The target was a DUF447 family protein from Acidilobus.

Target sequence: MIKGAYYEFIAFPCAVDARYSMPLGVLWGDDRTFSVYRSAGLLRFLADRGTLMLLSPSDPLLFVKSVSHSLEHEVEWEPDGCPRLSGLGGIYRCEYRRLKEYPEEVTFSCSLTEVESPHVPYTRAYGCLVELLVLLTKARAGVVESWYVDYARGLRWCVERSTRGLRSYVDAADAILRELEGIVGKSRGRGQGLQGDS

Starting binder sequence: STAEKKAEKDRDLDEILDILGITDPKERARYKRQIARAKNKQQMMAVLAQAMAENFSGLDEKQKSRVISLIADMFTLLEKINN

A model of the two together, with the target as the first chain:
């Protein structure tokens, strides 16, 4: 787990008659916290204190089903309002407490208890760094496409956002991006484009 | 050979750890075991990201570029070992 990074879950409030889920990022700082936009449907089911079940799905398509609200019809619900998630992936019990209210969002603390953990929860930081390095290894091997730089800029932003700007990760992404920009620049403009024969 | 590629990957890791200033023998041995067990690029990146968290931002630009080059080489070596 990266300290200070966001980890991606599907959150299910344990509230009678909620039968609701949505994707939720949990900040893995000194304390675990999450923030919910005031416009988000999840906030309707949160009290000052309570229980969320957090699913790190083994099948990432469950995130899509949560966004469309079809997932709620595919899970069984306990009488206390908690979903039955066994076998679907990593399962964490979040005992939450309201911390702070802002004009656009509400922040909660999250005391996590691991129920099942078949894998490390998702964070975009690892995938985005891997993809940046894959682009760089291709470019170093002479496999260069015009869209590489724009894609790499998006991946750099992914690293920054998912780690909340942690310097070592942002600096690594920037170092990869700068080298990639240099390779692509040489391919396009600094004597690589031979106009004399066209 | 596979043995030569694994040795080269291990030398790349040693140089990364040296640049990052990770000198404790127990810590270095742990990273070497974790990298040896990594079956894919994401598992490898998870280990390397942990090692980089302490010191990468404090490196100069030449050192940063060298660490990135070594990681890219390790990705290429892992791919060749798995194939």
């Amino acid at each position: 787990m990266i300290k200070g990074a966001y980890y991606e879950f599907i959150a299910f409030p344990c509230a009678v008659d909620a039968r609701y889920s949505m994707p939720l990022g949990v900040l893995w700082g000194d304390d675990r916290t999450f923030s919910v936009y005031r416009s988000a449907g999840l906030l309707r089911f949160l009290a000052d204190r309570g229980t969320l079940m957090l699913l790190s799905p083994s099948d990432p398509l469950l995130f899509v089903k949560s966004v469309s609200h079809s997932l709620e019809h595919e899970v069984e619900w306990e009488p206390d309002g908690c979903p039955r998630l066994s076998g679907l992936g990593g399962i964490y019990r979040c005992e939450y407490r309201r911390l702070k209210e802002y004009p656009e969002e509400v922040t909660f603390s999250c005391s996590l208890t691991e129920v099942e953990s078949p894998h490390v929860p998702y964070t975009r930081a690892y995938g985005c760094l891997v993809e940046l390095l894959v682009l760089l290894t291709k470019a170093r091997a002479g496999v260069v496409e015009s869209w590489y730089v724009d894609y790499a800029r998006g991946l750099r932003w992914c690293v920054e956002r998912s780690t909340r700007g942690l310097r070592s990760y942002v600096d690594a992404a920037d170092a990869i991006l700068r080298e990639l920009e240099g390779i692509v620049g040489k391919s396009r403009g600094r004597g690589q484009g031979l106009q004399g024969d066209s | 050979s596979t043995a030569e590629k694994k040795a080269e990957k291990d030398r790349d890791l040693d140089e990364i750890l040296d640049i990052l200033g990770i000198t404790d023998p127990k810590e270095r041995a742990r990273y070497k075991r974790q990298i040896a067990r990594a079956k894919n690029k994401q598992q490898m990146m998870a280990v390397l990201a942990q090692a980089m968290a302490e010191n990468f931002s404090g490196l100069d630009e030449k050192q940063k570029s060298r660490v990135i080059s070594l990681i890219a080489d390790m990705f290429t070596l892992l791919e060749k070992i798995n194939n």

All structures were computed, and every gain, loss or preservation of binding was a prediction rather than a measurement.

## Step 1: positions 56, 68 and 72

The starting binder, which served as the initial reference, received F to Y at position 56, I to A at position 68 and A to M at position 72. In helix 3, F56 had rested against the target's S168, D171 and A172. In helix 4, I68 had met target A172 and I176, while A72 only grazed L133, T137 and R140. The variant was predicted to bind far worse and had no reliable pose. Lost hydrophobic bulk at 68 or crowding at 56 or 72 could have been responsible.

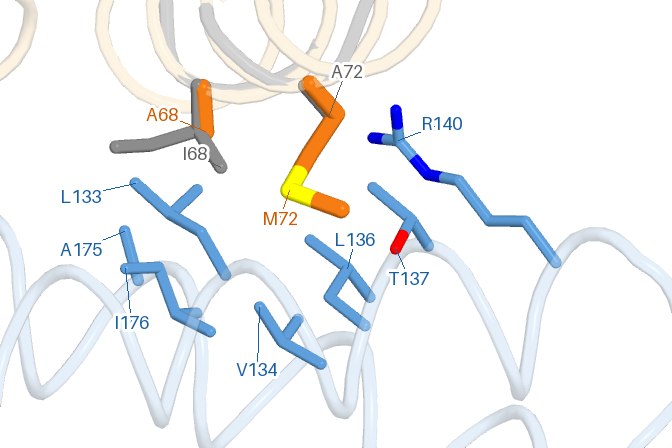
I to A at position 68 and A to M at position 72, overlaid on the reference pose, with old side chains gray, new ones orange and target residues, including L133, R140 and I176, blue. Here and below, any dashes link polar atoms that lie close in one sampled model; some don't hold up in repeat predictions, and the text doesn't count them.

## Step 2: positions 45, 56 and 64

The substitutions were M to A at position 45, F to I at position 56 and K to I at position 64. Binder M45 had contacted target L129 and V130, F56 had covered the patch around A172, and K64 had formed a salt bridge with D171. Together they were predicted to destabilize the complex severely, leaving its arrangement uncertain. Nonpolar surface and a charge pair were removed at once, so their costs could not be separated.

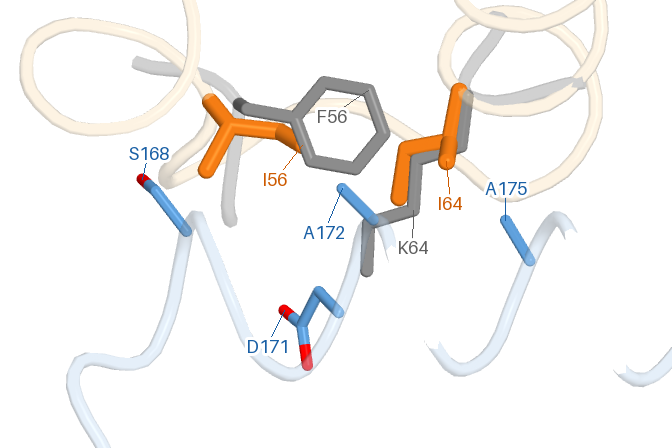
F to I at position 56 and K to I at position 64, overlaid on the reference pose near target S168, D171 and A172.

## Step 3: positions 41, 46 and 56

This step combined K to E at position 41, A to D at position 46 and F to Y at position 56. The old residues had lain against the target's V130, Y126 and S168/D171/A172, respectively. Much worse binding was predicted, and the binder could not be placed with confidence. Carboxylates are costly to bury against nonpolar groups, which may have mattered, as may the added hydroxyl at 56.

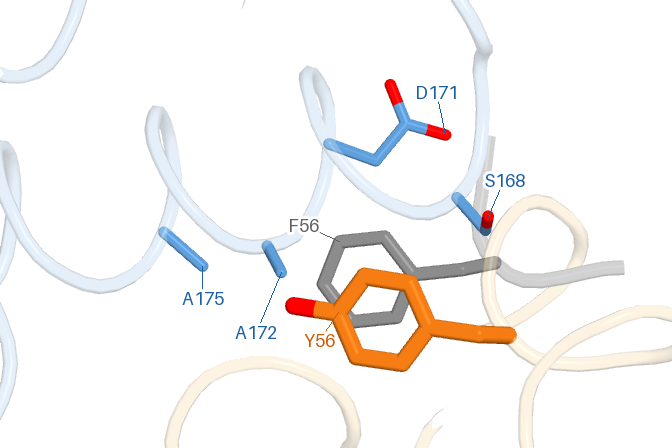
F to Y at position 56, beside target S168, D171, A172 and A175.

## Step 4: positions 52, 68 and 75

The binder received M to F at position 52, I to M at position 68 and F to L at position 75. M52 had made a backbone hydrogen bond with target S168, I68 had touched A172 and I176, and F75 in helix 4 had leaned on V130 and L133. The set was predicted to destabilize the complex greatly, and no dependable pose emerged. Since all the replacements were hydrophobic, shape apparently mattered as well as polarity.

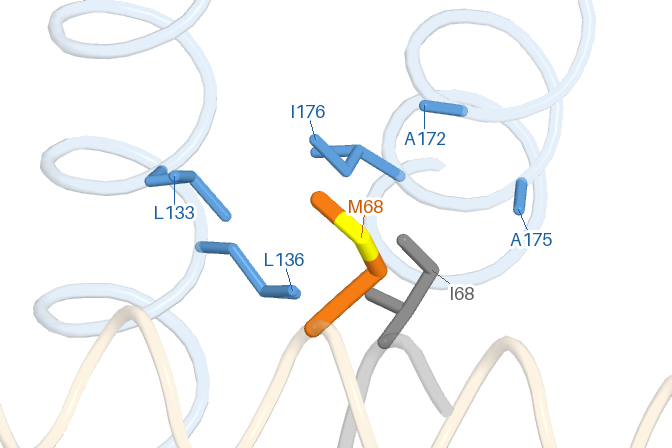
I to M at position 68, near target L133, A172 and I176.

## Step 5: position 57

S to G at position 57 was tested alone. This helix 3 serine had contacted the target's R167 and made a backbone hydrogen bond with S168. The variant was predicted to bind worse, with an uncertain placement. Glycine removes the side chain and loosens the backbone, so it may have weakened both interactions.

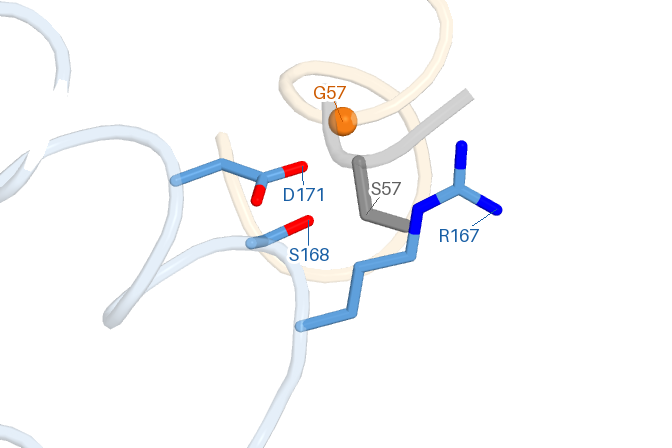
S to G at position 57, beside target R167, S168 and D171.

## Step 6: position 68

I to Y at position 68 replaced the binder side chain lying against target A172 and I176. A large destabilization of the complex was predicted, and no trustworthy pose was found. The bulky, polar-tipped ring probably fitted this nonpolar patch poorly. The earlier alanine and methionine variants were consistent with a need for isoleucine's shape, although both carried other substitutions.

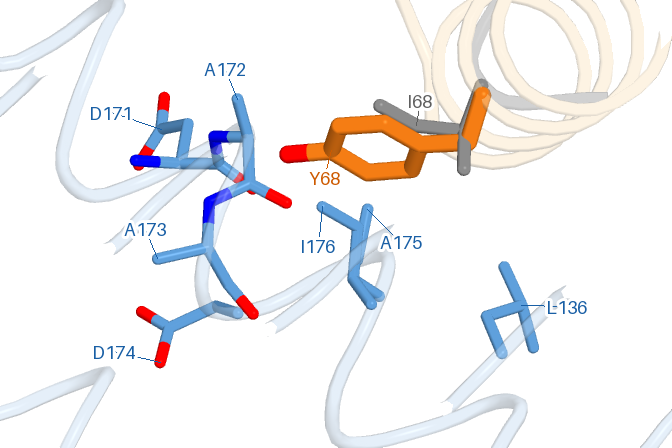
I to Y at position 68, overlaid on the reference pose near target A172, A175 and I176.

## Step 7: position 71

I to M at position 71 altered a helix 4 residue that had rested on the target's L133. The variant was predicted to bind far better and became the reference. M71 kept that contact, while binder M52 gained contact with target A172, I68 reached A175, and S69 added a backbone hydrogen bond with R140. Binder K41 largely lost touch with target V130. The flexible, unbranched methionine may have let the helices settle more closely against the target.

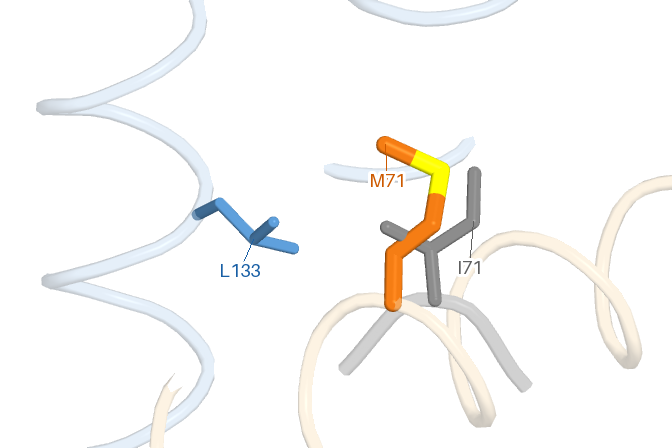
I to M at position 71, against target L133.

## Step 8: positions 56, 71 and 75

F to H at position 56 was combined with M to L at position 71 and F to I at position 75. Binder F56 had covered target S168, D171 and A172, M71 had met L133, and F75 had spanned V130, L133 and V134. Binding was predicted to be far worse, and the pose was unresolved. A more polar ring at 56 and branched side chains around target L133 were both plausible liabilities.

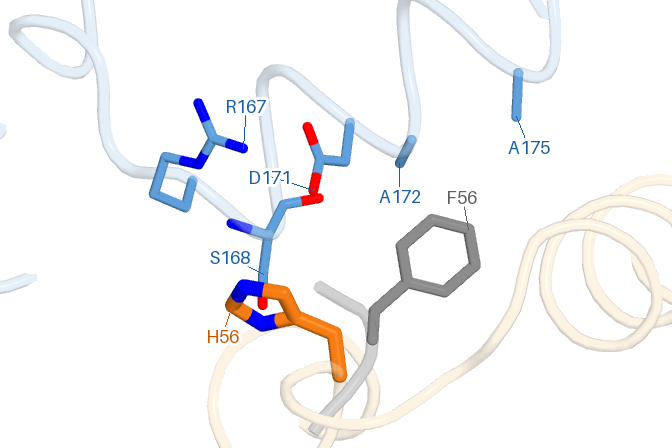
F to H at position 56, overlaid on the reference pose near target S168, D171 and A172.

## Step 9: positions 41, 55 and 65

The substitutions were K to S at position 41, N to G at position 55 and S to R at position 65. Each old residue had only skirted the target, K41 at V130 and V134, N55 at S168, and S65 at E179. The combination was predicted to stabilize the complex and was carried forward as the reference.

Binder S41 now sat against target V130, whereas G55 and R65 only brushed S168 and R140, respectively. Binder A46 gained target V120 and A49 gained I2. Binder M45 lost target L133, M52 lost A172, and S69 lost its backbone hydrogen bond with R140. A smaller residue at 41 may have let helix 3 approach the target's loops, but no substitution was isolated.

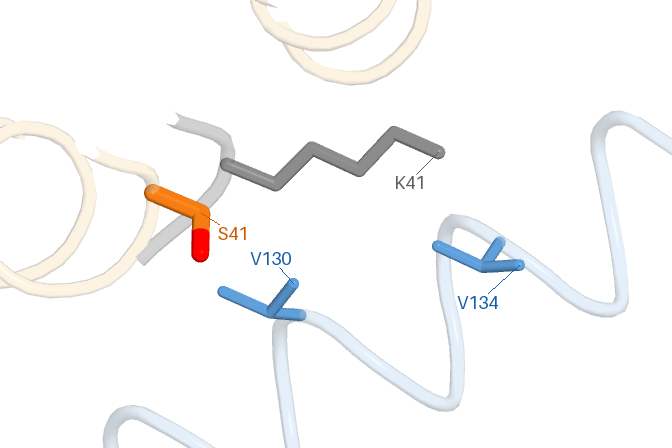
K to S at position 41, beside target V130 and V134.

## Step 10: positions 64, 72 and 75

This step made K to R at position 64, A to V at position 72 and F to Y at position 75. K64 had paired with target D171, A72 had lightly touched L133, T137 and R140, and F75 had lain on V130 and L133. The variant was predicted to bind much worse and could not be positioned reliably. Although each substitution was conservative, all added bulk, which this face of helix 4 may have had no room for.

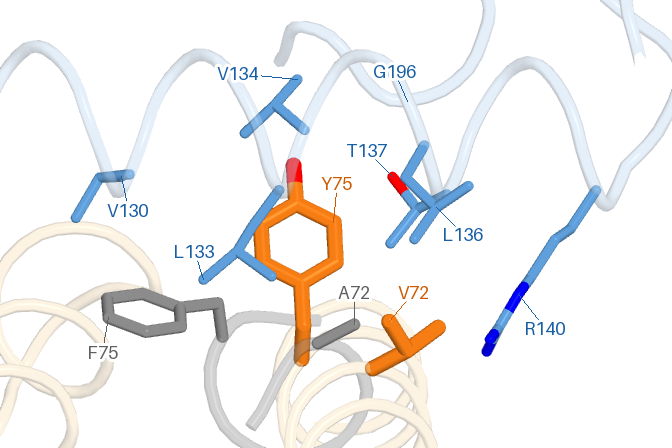
F to Y at position 75 and A to V at position 72, near target V130, L133, T137 and R140.

## Step 11: positions 56, 57 and 72

The reference received F to Y at position 56, S to G at position 57 and A to V at position 72. F56 and S57 had engaged the target stretch from R167 to A172, and A72 had faint contact with L133, T137 and R140. These substitutions were predicted to destabilize the complex strongly, with no credible pose remaining. Glycine at 57 had been unfavorable alone and probably contributed again.

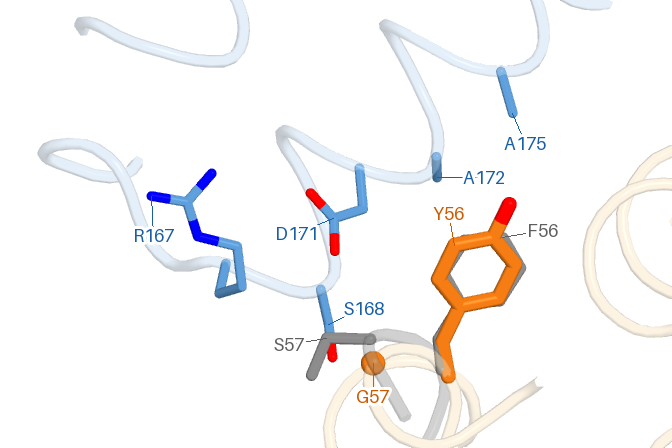
F to Y at position 56 and S to G at position 57, overlaid on the reference pose near target R167, S168 and A172.

## Step 12: positions 9, 12 and 42

K to R at position 9 and D to N at position 12, both in helix 1, accompanied Q to H at position 42 in helix 3. The helix 1 residues had no persistent target contact, and Q42 had only grazed target Y122 and Y126. Better binding was predicted, and the variant became the reference.

Binder H42 lay against both tyrosines and hydrogen-bonded to the backbone of target V120, while R9 and N12 still made no lasting contact. Histidine, which offers both a flat ring and polar nitrogens, was the likeliest source of the gain, though it was not tested alone.

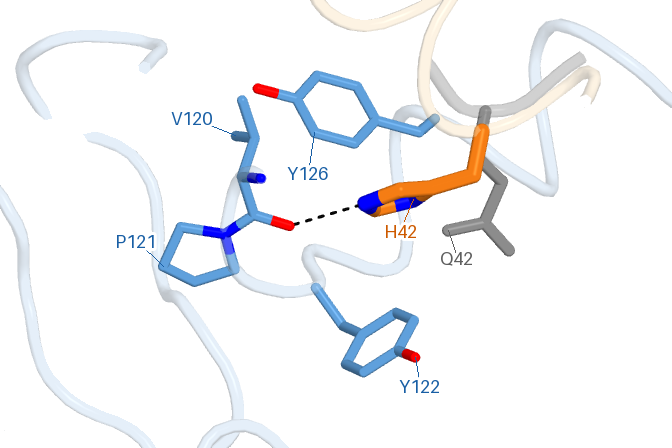
Q to H at position 42, beside target V120, Y122 and Y126.

## Step 13: positions 46, 56 and 57

A to F at position 46, F to L at position 56 and S to D at position 57 all fell in helix 3. A46 had nestled against target V120 and Y126, while F56 and S57 had held the region around S168. The variant was predicted to bind far worse, and its placement was doubtful. Crowding at 46, loss of the ring at 56 or a new charge near target D171 might each have contributed.

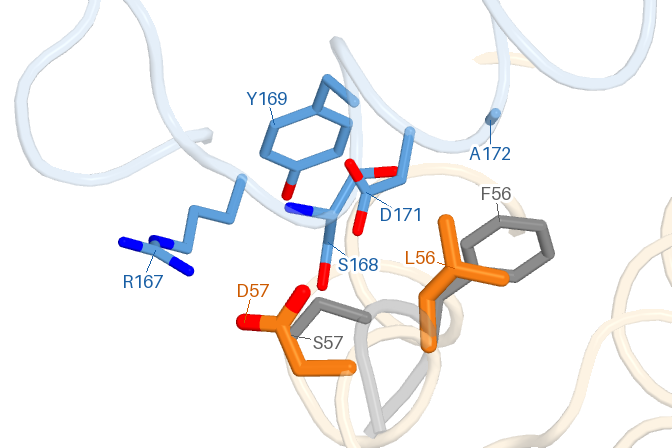
F to L at position 56 and S to D at position 57, overlaid on the reference pose near target R167, S168 and D171.

## Step 14: position 55

G to F at position 55 changed a helix 3 residue in marginal contact with target S168. The substitution was predicted to destabilize the complex and was not retained. F55 likewise only brushed target S168, and binder I68 regained contact with target A172. These contacts did not explain the decline.

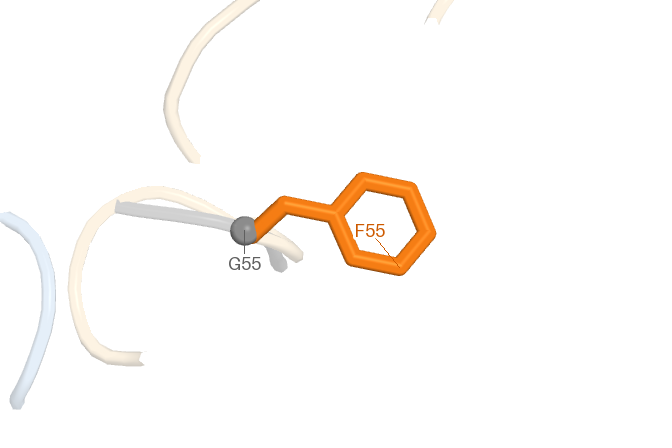
G to F at position 55, with no target residue close enough to be drawn.

## Step 15: position 69

S to H at position 69 replaced a helix 4 serine that had hydrogen-bonded to target R140. Predicted binding was essentially unchanged, so the reference was kept. H69 contacted target L136 and R140 and hydrogen-bonded to R140 and E179, while binder D73 gained a salt bridge with R140. The new polar interactions may merely have repaid the cost of displacing water.

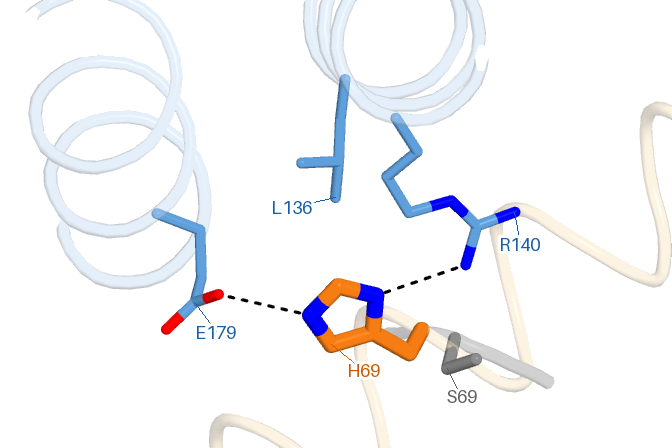
S to H at position 69, among target L136, R140 and E179.

## Step 16: positions 53, 57 and 75

This step joined A to P at position 53, S to G at position 57 and F to Y at position 75. A53 and S57 had made backbone hydrogen bonds with target S168, and F75 had rested on V130 and L133. The complex was predicted to be greatly destabilized and had no well-defined pose. Proline and glycine both disfavor helices and could have distorted the segment facing target S168, while tyrosine brought a hydroxyl to a nonpolar patch.

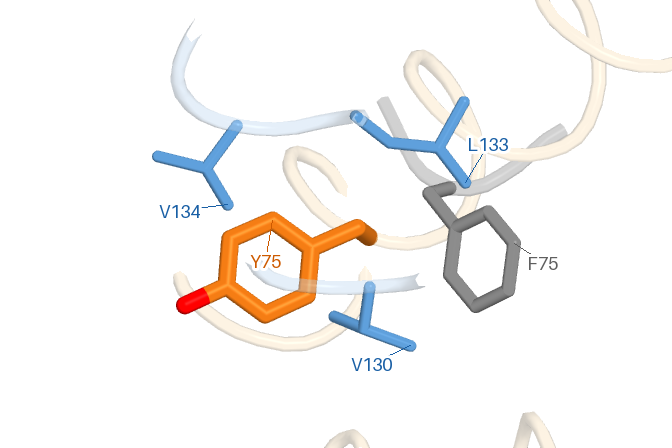
F to Y at position 75, near target V130, L133 and V134.

## Step 17: positions 43, 54 and 64

The substitutions were Q to E at position 43, E to A at position 54 and K to A at position 64. Binder Q43 had no stable target contact, E54 had just reached S168, and K64 had formed the salt bridge with D171. Much worse binding was predicted, without a reliable pose. Loss of the salt bridge was the most direct explanation, although effects from the other substitutions could not be excluded.

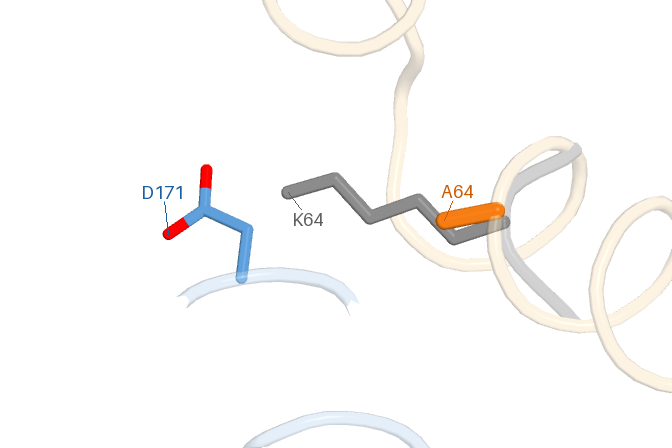
K to A at position 64, overlaid on the reference pose beside target D171.

## Step 18: positions 42, 45 and 76

The binder received H to W at position 42, M to F at position 45 and T to L at position 76. H42 had engaged target V120, Y122 and Y126, M45 had lain across Y126, L129 and V130, and T76 had grazed T137. The combination was predicted to destabilize the complex severely, and the binder's position became uncertain. Larger rings may have overfilled the space around target Y126.

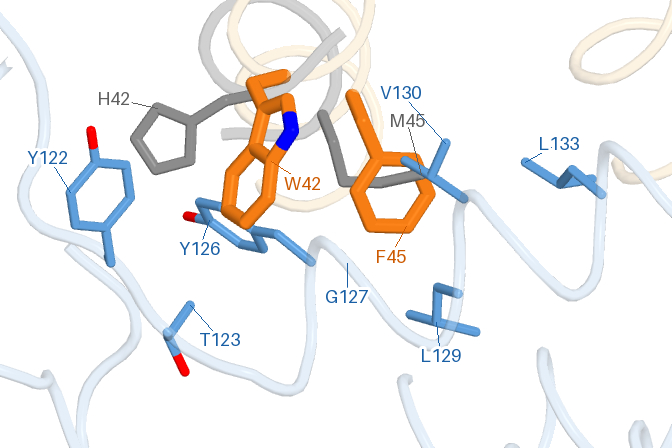
H to W at position 42 and M to F at position 45, near target Y122, Y126, L129 and V130.

## The final design and the target's preferences

The best design was the reference from step 12, which carried the substitutions of steps 7, 9 and 12. It had a confidently modelled interface and was predicted to bind far better than the starting binder.

Final binder sequence: STAEKKAERDRNLDEILDILGITDPKERARYKRQIARAKNSHQMMAVLAQAMAEGFSGLDEKQKRRVISLMADMFTLLEKINN

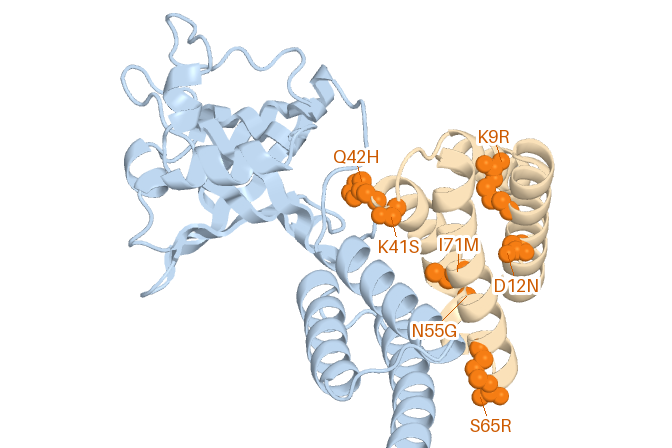
The final complex, with the target pale blue, the binder pale orange and side chains that differ from the start shown as orange spheres.

The predictions favored a close, largely nonpolar fit of binder helices 3 and 4. On the target's Y126, L129, V130 and L133, they favored methionine at binder position 71, the clearest single gain, alongside the original M45 and F75 and the small S41, A46 and A49. Histidine at 42 appeared to suit the target loop from V120 to Y122.

Along the target stretch from R167 to I176, the favored design kept binder F56 over A172, I68 against A175 and I176, and backbone hydrogen bonds from M52, A53 and S57 to S168 and from A49 to Y169. Binder K64 and E61 supplied opposite charges for target D171 and R178, and either serine or histidine at 69 could hydrogen-bond to R140.

Tyrosine at 68, glycine at 57 and phenylalanine at 55 were each disfavored alone. The predictions also argued against replacing binder M45, F56, K64 or F75, or enlarging A46 or A72, although that evidence came only from combined substitutions.